Antibody Fv design against a bacterial HEPN domain protein

The target is the pEK499-p136 HEPN domain-containing protein.

Target sequence: MNYDHEKLLADFADRTLHNLQLMREIQKTQPEAKAFEVTQLINSLLGLLVFPKERYLDGIPEKTWEQLKAEGWLIPNVRSGCEPPPNLKEFLRLMRNAIAHFNIEFLPDQNNEIAGIRVWNKNRGVKNWEAELNLEQLEDIALRFVNILKETK

Starting Fv, numbered sequentially along its heavy (H:) and light (L:) chains, with unprefixed residues below belonging to the target: VH: EVQLVESGGGVVQPGRSLRLSCAASGFTFSNYAMHWVRQAPGKGLEWVAVIRSPPDITYYADSVKGRFTISRDNSKSTLYLQMNNLRAEDTAVYYCARDNVDFYNSSINTRYYIAYWGQGTLVTVSS VL: QSVLTQPPSVSAAPGQKVTISCSGSSSLLGRNDVSWYQQLPGTAPKLLIYDNNKRPSGIPDRFSGSKSGTSATLGITGLQTGDEADYYCGTTERYLYITVFGGGTKLTVL

Co-folded model of the target and the binder:
């Protein structure tokens, strides 16, 4: 990995995506190989959200959910009765906080494969936010977050 | 009603190019993954490519990788297949197909299968 | 190169029952649900069974499906001459959408 102080996060993000593509190619060309592309996707997203210094979150655009929908983002399913975060920056902060406090649960499909995650935030013991993300939503966020990190200076 | 109408097939010589189109109607085109599937005369179905949106994420069968490009124009509800350096073994009926999954209404319980097919367009690659 | 294996042909008399098998690797049938497609002569394929065993609206209940381990089965009862077609099993990989078809089975109704 290229350890350049100003480029380390972008390089990490690029290599993370490259490895995801490689795992998919192995699964396609060697179907009996045990390449676990979904596990790699989840680990990659967790790493991309946790490893950046918090100041990189300050550089994230404050786009609303309506703007994200207009740009084609796959919007996470926020639990009924919880307020959705007002913008992208707050959503990413809540995701990072959920991961850091182990407020995360893996969700299976009917074949006992990981189908997505549930994340939440608690305030004084009460869940004040909860969302579910399927694999498409996880990949969409990972790809878009990589681009944001590469564009942030 | 979901409709998928392919066009652009024809007779071409080996080494030449051809662009297929598929006009979609009856559903929100941008919400779904779209496939190309081909069938050589007297043979079975062969999956060719898929495009997800957004952003455009593509996968190809090994037999066409590097030569074919799948693309879409969501504003025109149209799927494309650019076929370059055509070979005799590319001779087939090409079907446009829509996946089951609506990206914007999907959940943990999402199930994956090709749900709808067009009627196909014939591509013949011969001297 | 992932493969789903089907018998090349099956036949039975009108009114009888037939089954069509589909087998594949754990990475195909162990991880993914199976779908079945009917292709009548000279026509495009159409969805016959999804989610291993479910029928779309308009498909009669004499068509059935099942999956166990790395094997899937399409069952057809009360055979009619109009059931004479090619039948394909298929898997679409979750979130990647990469799709694999079986080689197809030609059903002849004698």
């Amino acid at each position: 990995m290229n350890y350049d102080h100003e480029k380390l996060l972008a390089d990490f993000a690029d290599r993370t995506l490259h490895n995801l593509q490689l795992m998919r190619e192995i699964q396609k060309t060697q179907p009996e190989a045990k390449a676990f592309e979904v596990t790699q996707l989840i680990n990659s997203l967790l790493g991309l959200l946790v490893f950046p210094k918090e100041r990189y979150l300050d550089g994230i655009p404050e786009k609303t959910w309506e703007q994200l929908k207009a740009e084609g983002w796959l919007i996470p399913n926020v639990r009924s009765g919880c307020e959705p975060p007002p913008n992208l920056k707050e959503f990413l902060r809540l995701m990072r906080n959920a991961i850091a406090h182990f407020n995360i649960e893996f969700l299976p499909d009917q074949n006992n494969e990981i189908a997505g995650i549930r994340v939440w935030n608690k305030n004084r013991g009460v869940k004040n936010w909860e969302a579910e993300l399927n694999l498409e939503q996880l990949e969409d966020i990972a790809l878009r977050f990589v681009n944001i990190l590469k564009e942030t200076k | 009603e979901v409709q998928l109408v392919e066009s652009g097939g024809g007779v071409v010589q080996p080494g030449r190019s051809l662009r297929l189109s598929c006009a979609a109607s009856g559903f929100t085109f941008s919400n779904y993954a779209m496939h190309w599937v081909r069938q050589a005369p007297g043979k079975g179905l062969e999956w060719v490519a898929v495009i997800r949106s957004p952003p455009d994420i593509t996968y190809y069968a090994d037999s066409v990788k590097g030569r074919f490009t799948i693309s879409r124009d969501n504003s025109k509800s149209t799927l494309y297949l650019q076929m370059n350096n055509l070979r005799a073994e590319d001779t087939a009926v090409y079907y446009c197909a829509r996946d089951n999954v609506d990206f914007y209404n999907s959940s943990i319980n999402t199930r994956y299968y090709i749900a709808y097919w067009g009627q196909g367009t014939l591509v013949t690659v011969s001297s | 190169q992932s493969v789903l294996t089907q018998p090349p042909s099956v036949s039975a008399a009108p009114g009888q029952k037939v089954t069509i098998s589909c087998s594949g690797s754990s990475s195909l049938l162990g991880r993914n649900d199976v779908s079945w497609y009917q292709q009548l002569p000279g026509t495009a394929p159409k969805l016959l069974i999804y989610d291993n065993n479910k029928r779309p609206s308009g498909i009669p209940d004499r068509f059935s499906g099942s999956k166990s381990g790395t094997s899937a089965t399409l069952g057809i009862t009360g055979l009619q001459t109009g059931d004479e077609a090619d039948y394909y099993c298929g898997t679409t990989e979750r979130y990647l959408y990469i799709t694999v078809f079986g080689g197809g089975t030609k059903l002849t109704v004698l």

All structures and binding effects here are computed predictions, and none is a laboratory measurement.

Round 1. The changes are H:F103Y, H:Y104F, H:R111G and L:Y97R. Originally, H:F103 rests on E136, H:Y104 lies against G72 and L74 and hydrogen-bonds to the G72 backbone, and H:R111 and L:Y97 hydrogen-bond to Q110 and E136, respectively. Predicted affinity holds about level, so the start remains the reference. Both new rings touch L74, and L:R97 forms a salt bridge with E136, but H:G111 gives up Q110. Gains and losses may cancel.

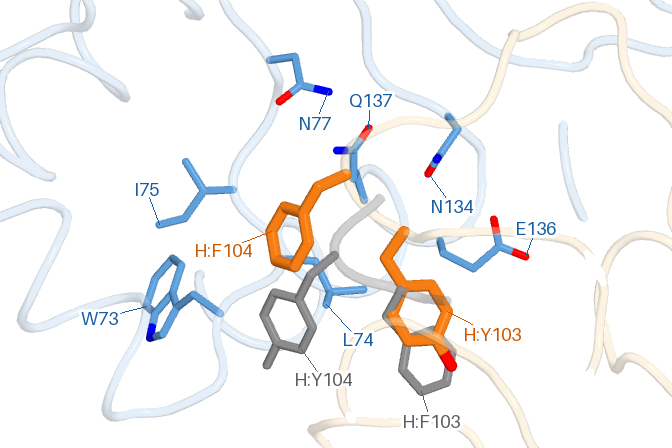
H:Y104F and H:F103Y near L74, N77 and E136, with old side chains gray, new ones orange and target residues blue. Dashes in these pictures mark polar contacts in a single prediction; the discussion ignores those that don't recur across predictions.

Round 2. H:I57L alters a CDR-H2 contact with L143, and L:N32Y enlarges a CDR-L1 residue that grazes N111. Predicted affinity falls sharply. The variant has no reliable pose, leaving the cause uncertain, though tyrosine is the bigger chemical departure.

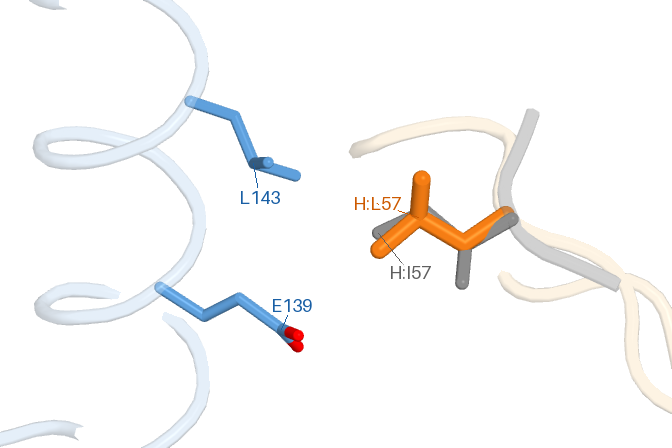
H:I57L near E139 and L143, overlaid on the reference pose.

Round 3. H:D99N and H:V101A alter CDR-H3 residues with no lasting target contact. A large decrease in predicted affinity follows, and the model cannot place the binder confidently. These residues may support the loop's shape.

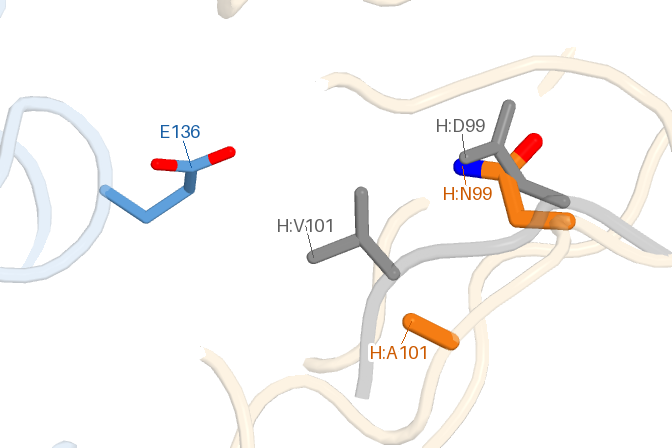
H:V101A and H:D99N with E136, overlaid on the reference pose.

Round 4. H:S107Q accompanies L:R94Y. The serine's backbone hydrogen-bonds to N134, while the arginine pairs with D109 and E113 and bonds to the I114 backbone. Predicted affinity falls steeply, with no dependable pose. Removing a positive charge from this acidic patch is one plausible cause.

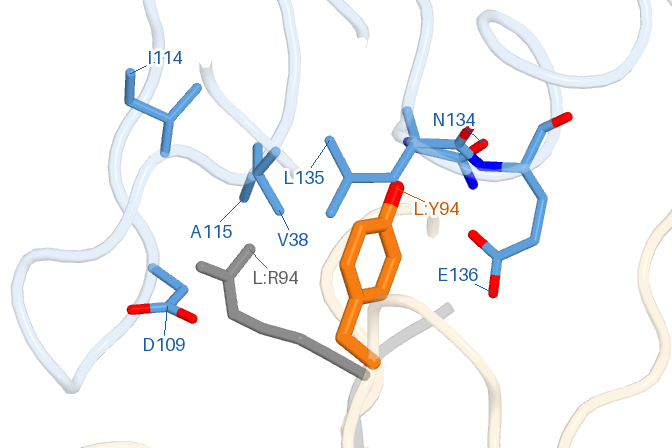
L:R94Y near D109, I114 and L135, overlaid on the reference pose.

Round 5. H:S53R changes a CDR-H2 residue with no stable contact, and L:Y97R again replaces the tyrosine bonded to E136. Predicted affinity rises, and this variant becomes the reference. H:R53 reaches the G72 backbone, despite sitting near the like-charged R144, and L:R97 forms its E136 salt bridge. Added positive charge probably suits this largely acidic surface, though neither change is tested alone.

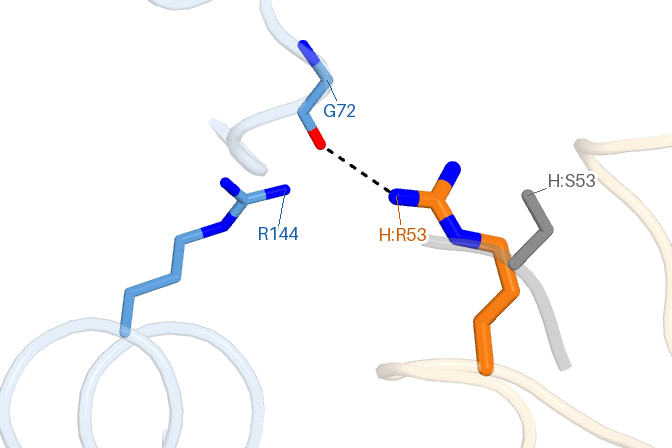
H:S53R with G72 and R144.

Round 6. H:S106K replaces a hydrogen-bond partner of N134, and L:N32P replaces the asparagine grazing N111. Predicted affinity decreases greatly, and the binding pose is unresolved. Lysine may be too long here, or proline may distort CDR-L1.

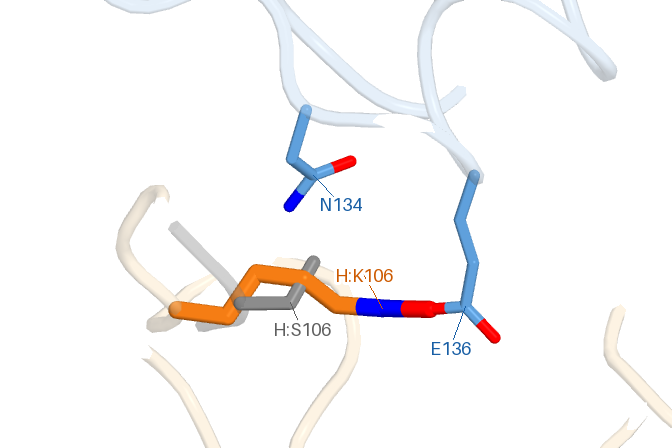
H:S106K with N134 and E136.

Round 7. The changes are L:D33P and L:Y95W. The aspartate hydrogen-bonds to Q110, and the tyrosine bonds to R24 and E139 while nestling against E37, L41 and L135. Predicted affinity falls. L:W95 keeps the packing and the E139 bond but loses R24, and L:P33 leaves Q110. The lost polar contacts may outweigh what a larger ring offers.

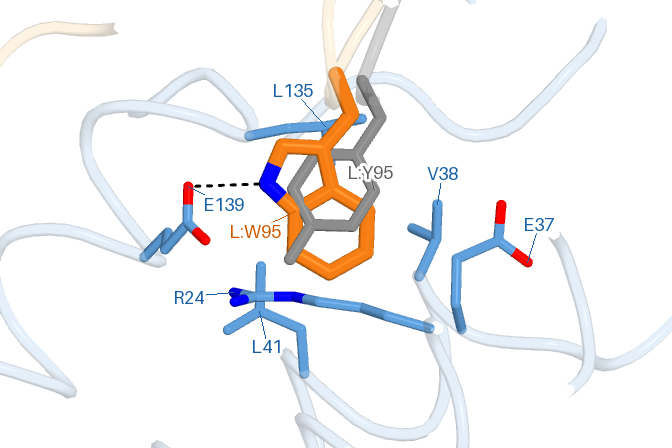
L:Y95W among R24, E37, L41, L135 and E139.

Round 8. L:G30R changes a glycine at the edge of N111, and L:L96V shortens a leucine resting on R24 and Q27. Predicted affinity increases, and both changes enter the reference. Neither new side chain makes much contact, so their own interactions do not explain the gain. It may be indirect: H:R52 gains a salt bridge with E136, and H:Y59 recovers a hydrogen bond to R24.

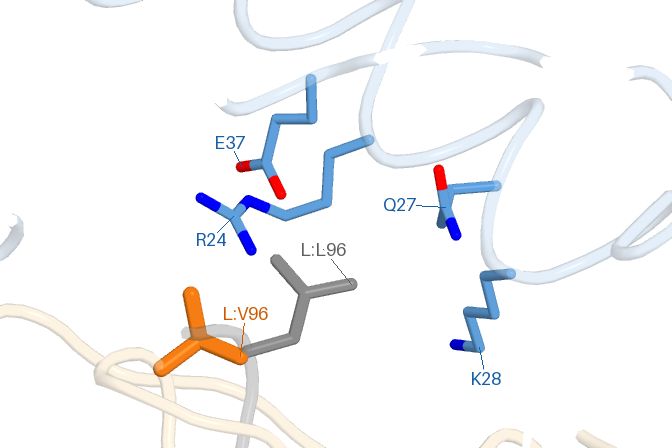
L:L96V near R24, Q27 and E37.

Round 9. This round combines H:I108E, L:S26R, L:D33N and L:R94S. H:I108 sits against L107, A115, G116, E132 and N134, and L:S26 has no regular partner. L:D33 bonds to Q110 and N111, and L:R94 to D109 and the I114 backbone. The result is a decrease in predicted affinity. H:E108 packs less and brings negative charge beside E132, L:S94 loses the arginine's bonds, L:N33 keeps only N111, and L:R26 just brushes E32. Several of these effects could contribute.

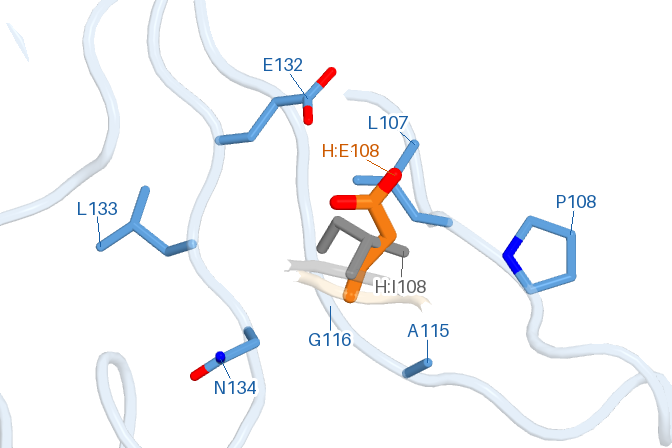
H:I108E near L107, A115 and E132.

Round 10. L:N32Y and L:D33Y replace the residue grazing N111 and its neighbor, which hydrogen-bonds to Q110 and N111. Predicted affinity falls a long way. L:Y32 finds no partner and L:Y33 only skims those amides, suggesting that adjacent rings fit this polar loop poorly.

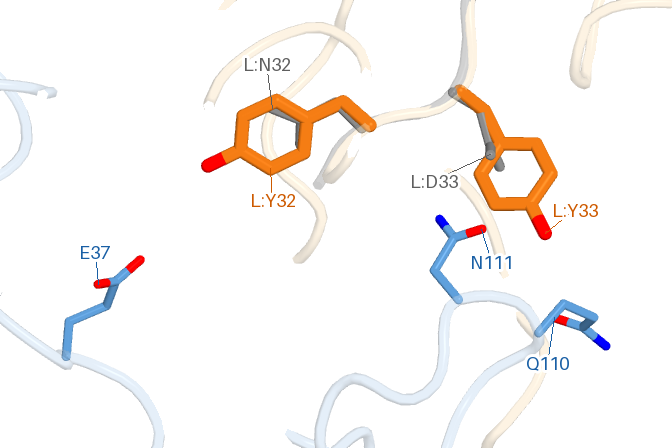
L:D33Y and L:N32Y with E37, Q110 and N111.

Round 11. The changes are H:I57L, H:A115L, L:E93Y and L:V96L, the last restoring the starting leucine. H:I57 lightly touches E139 and L143, H:A115 has no consistent contact, L:E93 sits near the like-charged E37, and L:V96 scarcely reaches R24 and E37. Predicted affinity rises, giving a new reference. L:Y93 hydrogen-bonds to E37 and leans on Q27, H:L57 meets L143, and L:L96 settles against R24 and E37, while H:L115 stays off the target. H:R53 also gains salt bridges with E136 and E139. Relief of repulsion and closer packing probably help. Since H:I57L is tolerated here, L:N32Y looks the likelier problem in round 2.

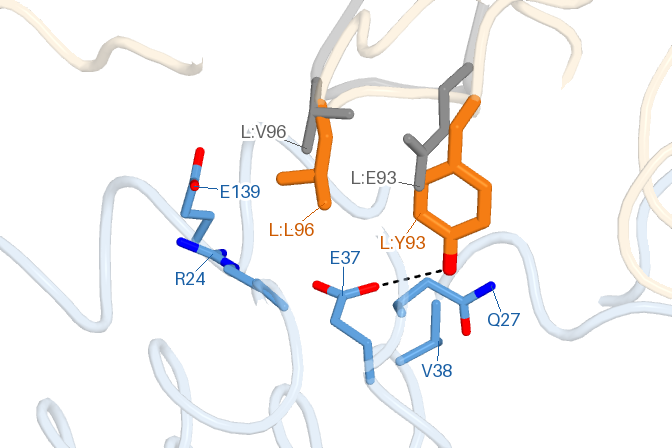
L:E93Y and L:V96L near R24, Q27 and E37.

Round 12. H:Y113G strips the ring from a CDR-H3 residue without a sustained target contact, and L:D33Y again replaces the partner of Q110 and N111. Predicted affinity decreases sharply. L:Y33 bonds to D109, but H:R52 loses its salt bridge with E136, and H:R53 loses those with E136 and E139. Glycine may loosen the loop, or the new tyrosine may shift the binder.

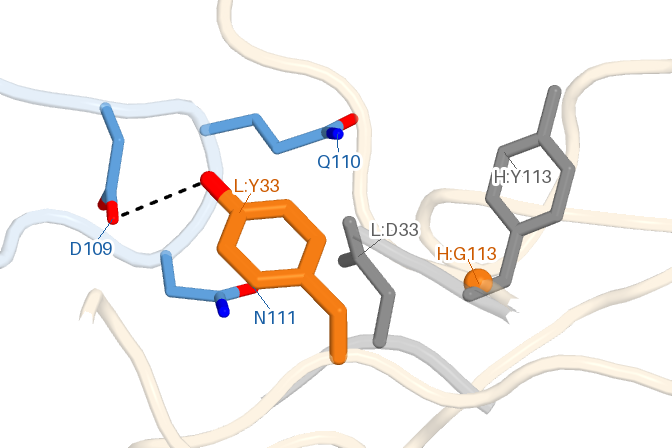
L:D33Y and H:Y113G with D109, Q110 and N111.

Round 13. H:Y104R replaces the ring on G72 and L74, and H:S107L changes the serine whose backbone bonds to N134. Predicted affinity decreases. H:R104 turns to the K69 backbone, abandoning the tyrosine's contacts, and H:L107 hardly meets N134. Losing either hold could be responsible.

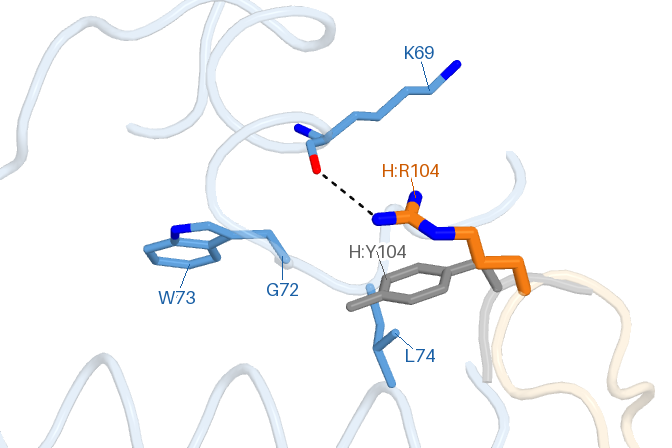
H:Y104R near K69, G72 and L74.

Round 14. H:Y104I comes with H:T110S, H:R111S and L:S27P. H:Y104 covers G72 and L74, H:T110 has no persistent contact, H:R111 rests on Q110, and L:S27 hydrogen-bonds to E32 and the P31 backbone. There is a large fall in predicted affinity. H:I104 retains only L74, neither new serine engages the target, and L:P27 touches E32 without a hydrogen bond. H:S106 and H:S107 also lose their N134 bonds, so the cost is probably spread out.

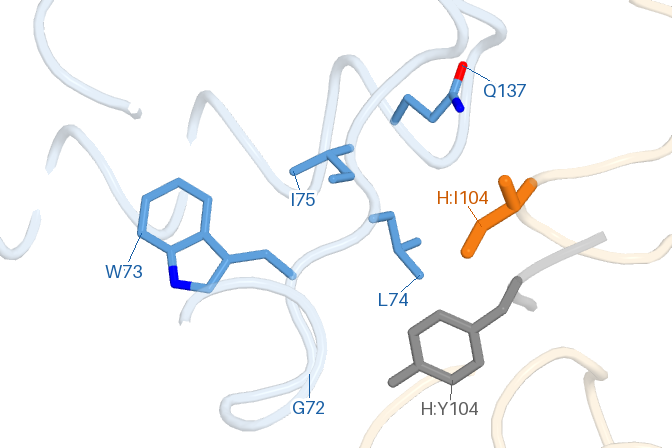
H:Y104I near G72 and L74.

Round 15. H:F103N and L:L96Q put amides in place of hydrophobic residues lying on E136 and on R24 and E37, respectively. Predicted affinity falls heavily. Both amides make only glancing contact, and L:Y93 loses Q27 and E37. These charged target side chains seem to offer useful nonpolar surface along their stems.

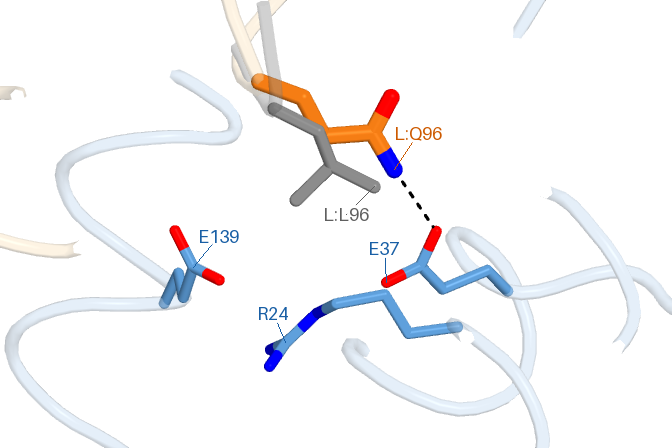
L:L96Q near R24, E37 and E139.

Round 16. H:R52Y replaces the arginine paired with E136 and E139, and L:R31F replaces the one paired with E113. Predicted affinity decreases steeply, and no trustworthy pose emerges. Neither ring can form a salt bridge, which is a likely reason.

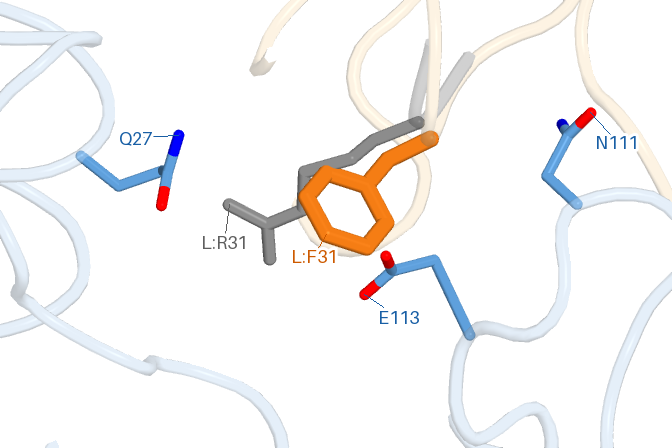
L:R31F near N111 and E113, overlaid on the reference pose.

The round 11 design is the best overall, with a confidently modelled interface and predicted affinity far above the start. It carries H:S53R, H:I57L, H:A115L, L:G30R, L:E93Y and L:Y97R.

Final sequence: VH: EVQLVESGGGVVQPGRSLRLSCAASGFTFSNYAMHWVRQAPGKGLEWVAVIRRPPDLTYYADSVKGRFTISRDNSKSTLYLQMNNLRAEDTAVYYCARDNVDFYNSSINTRYYILYWGQGTLVTVSS VL: QSVLTQPPSVSAAPGQKVTISCSGSSSLLRRNDVSWYQQLPGTAPKLLIYDNNKRPSGIPDRFSGSKSGTSATLGITGLQTGDEADYYCGTTYRYLRITVFGGGTKLTVL

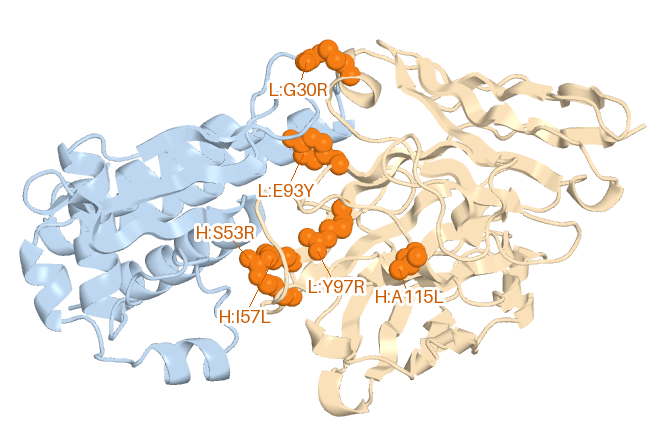
The final complex, with the target pale blue, the binder pale orange and side chains that differ from the start as orange spheres.

Because changes come in groups, single-position preferences are inferences. The predictions favor arginines facing the target's acidic patches: H:R52, H:R53 and L:R97 at the helix bearing E136, E139 and D140, and L:R31 and L:R94 at E113 and D109, respectively. Beside E37, they favor neutral L:Y93 over glutamate.

They also favor aromatic rings at H:103 on E136, H:104 on L74 and L:95 against L41 and L135. Aliphatic side chains suit H:108 by L107 and A115, H:57 on L143, and L:96, where leucine packs more closely than valine. Small polar residues suit the rest: serines at H:106 and H:107 along N134, and aspartate at L:33 for Q110 and N111.

Changes to avoid, on these predictions, include tyrosine or proline at L:32 and L:33, negative charge at H:108, and swapping paired arginines for rings or hydrophobic contacts for amides. H:D99, H:V101 and H:Y113 are also best kept, since they may shape CDR-H3 without holding the target themselves.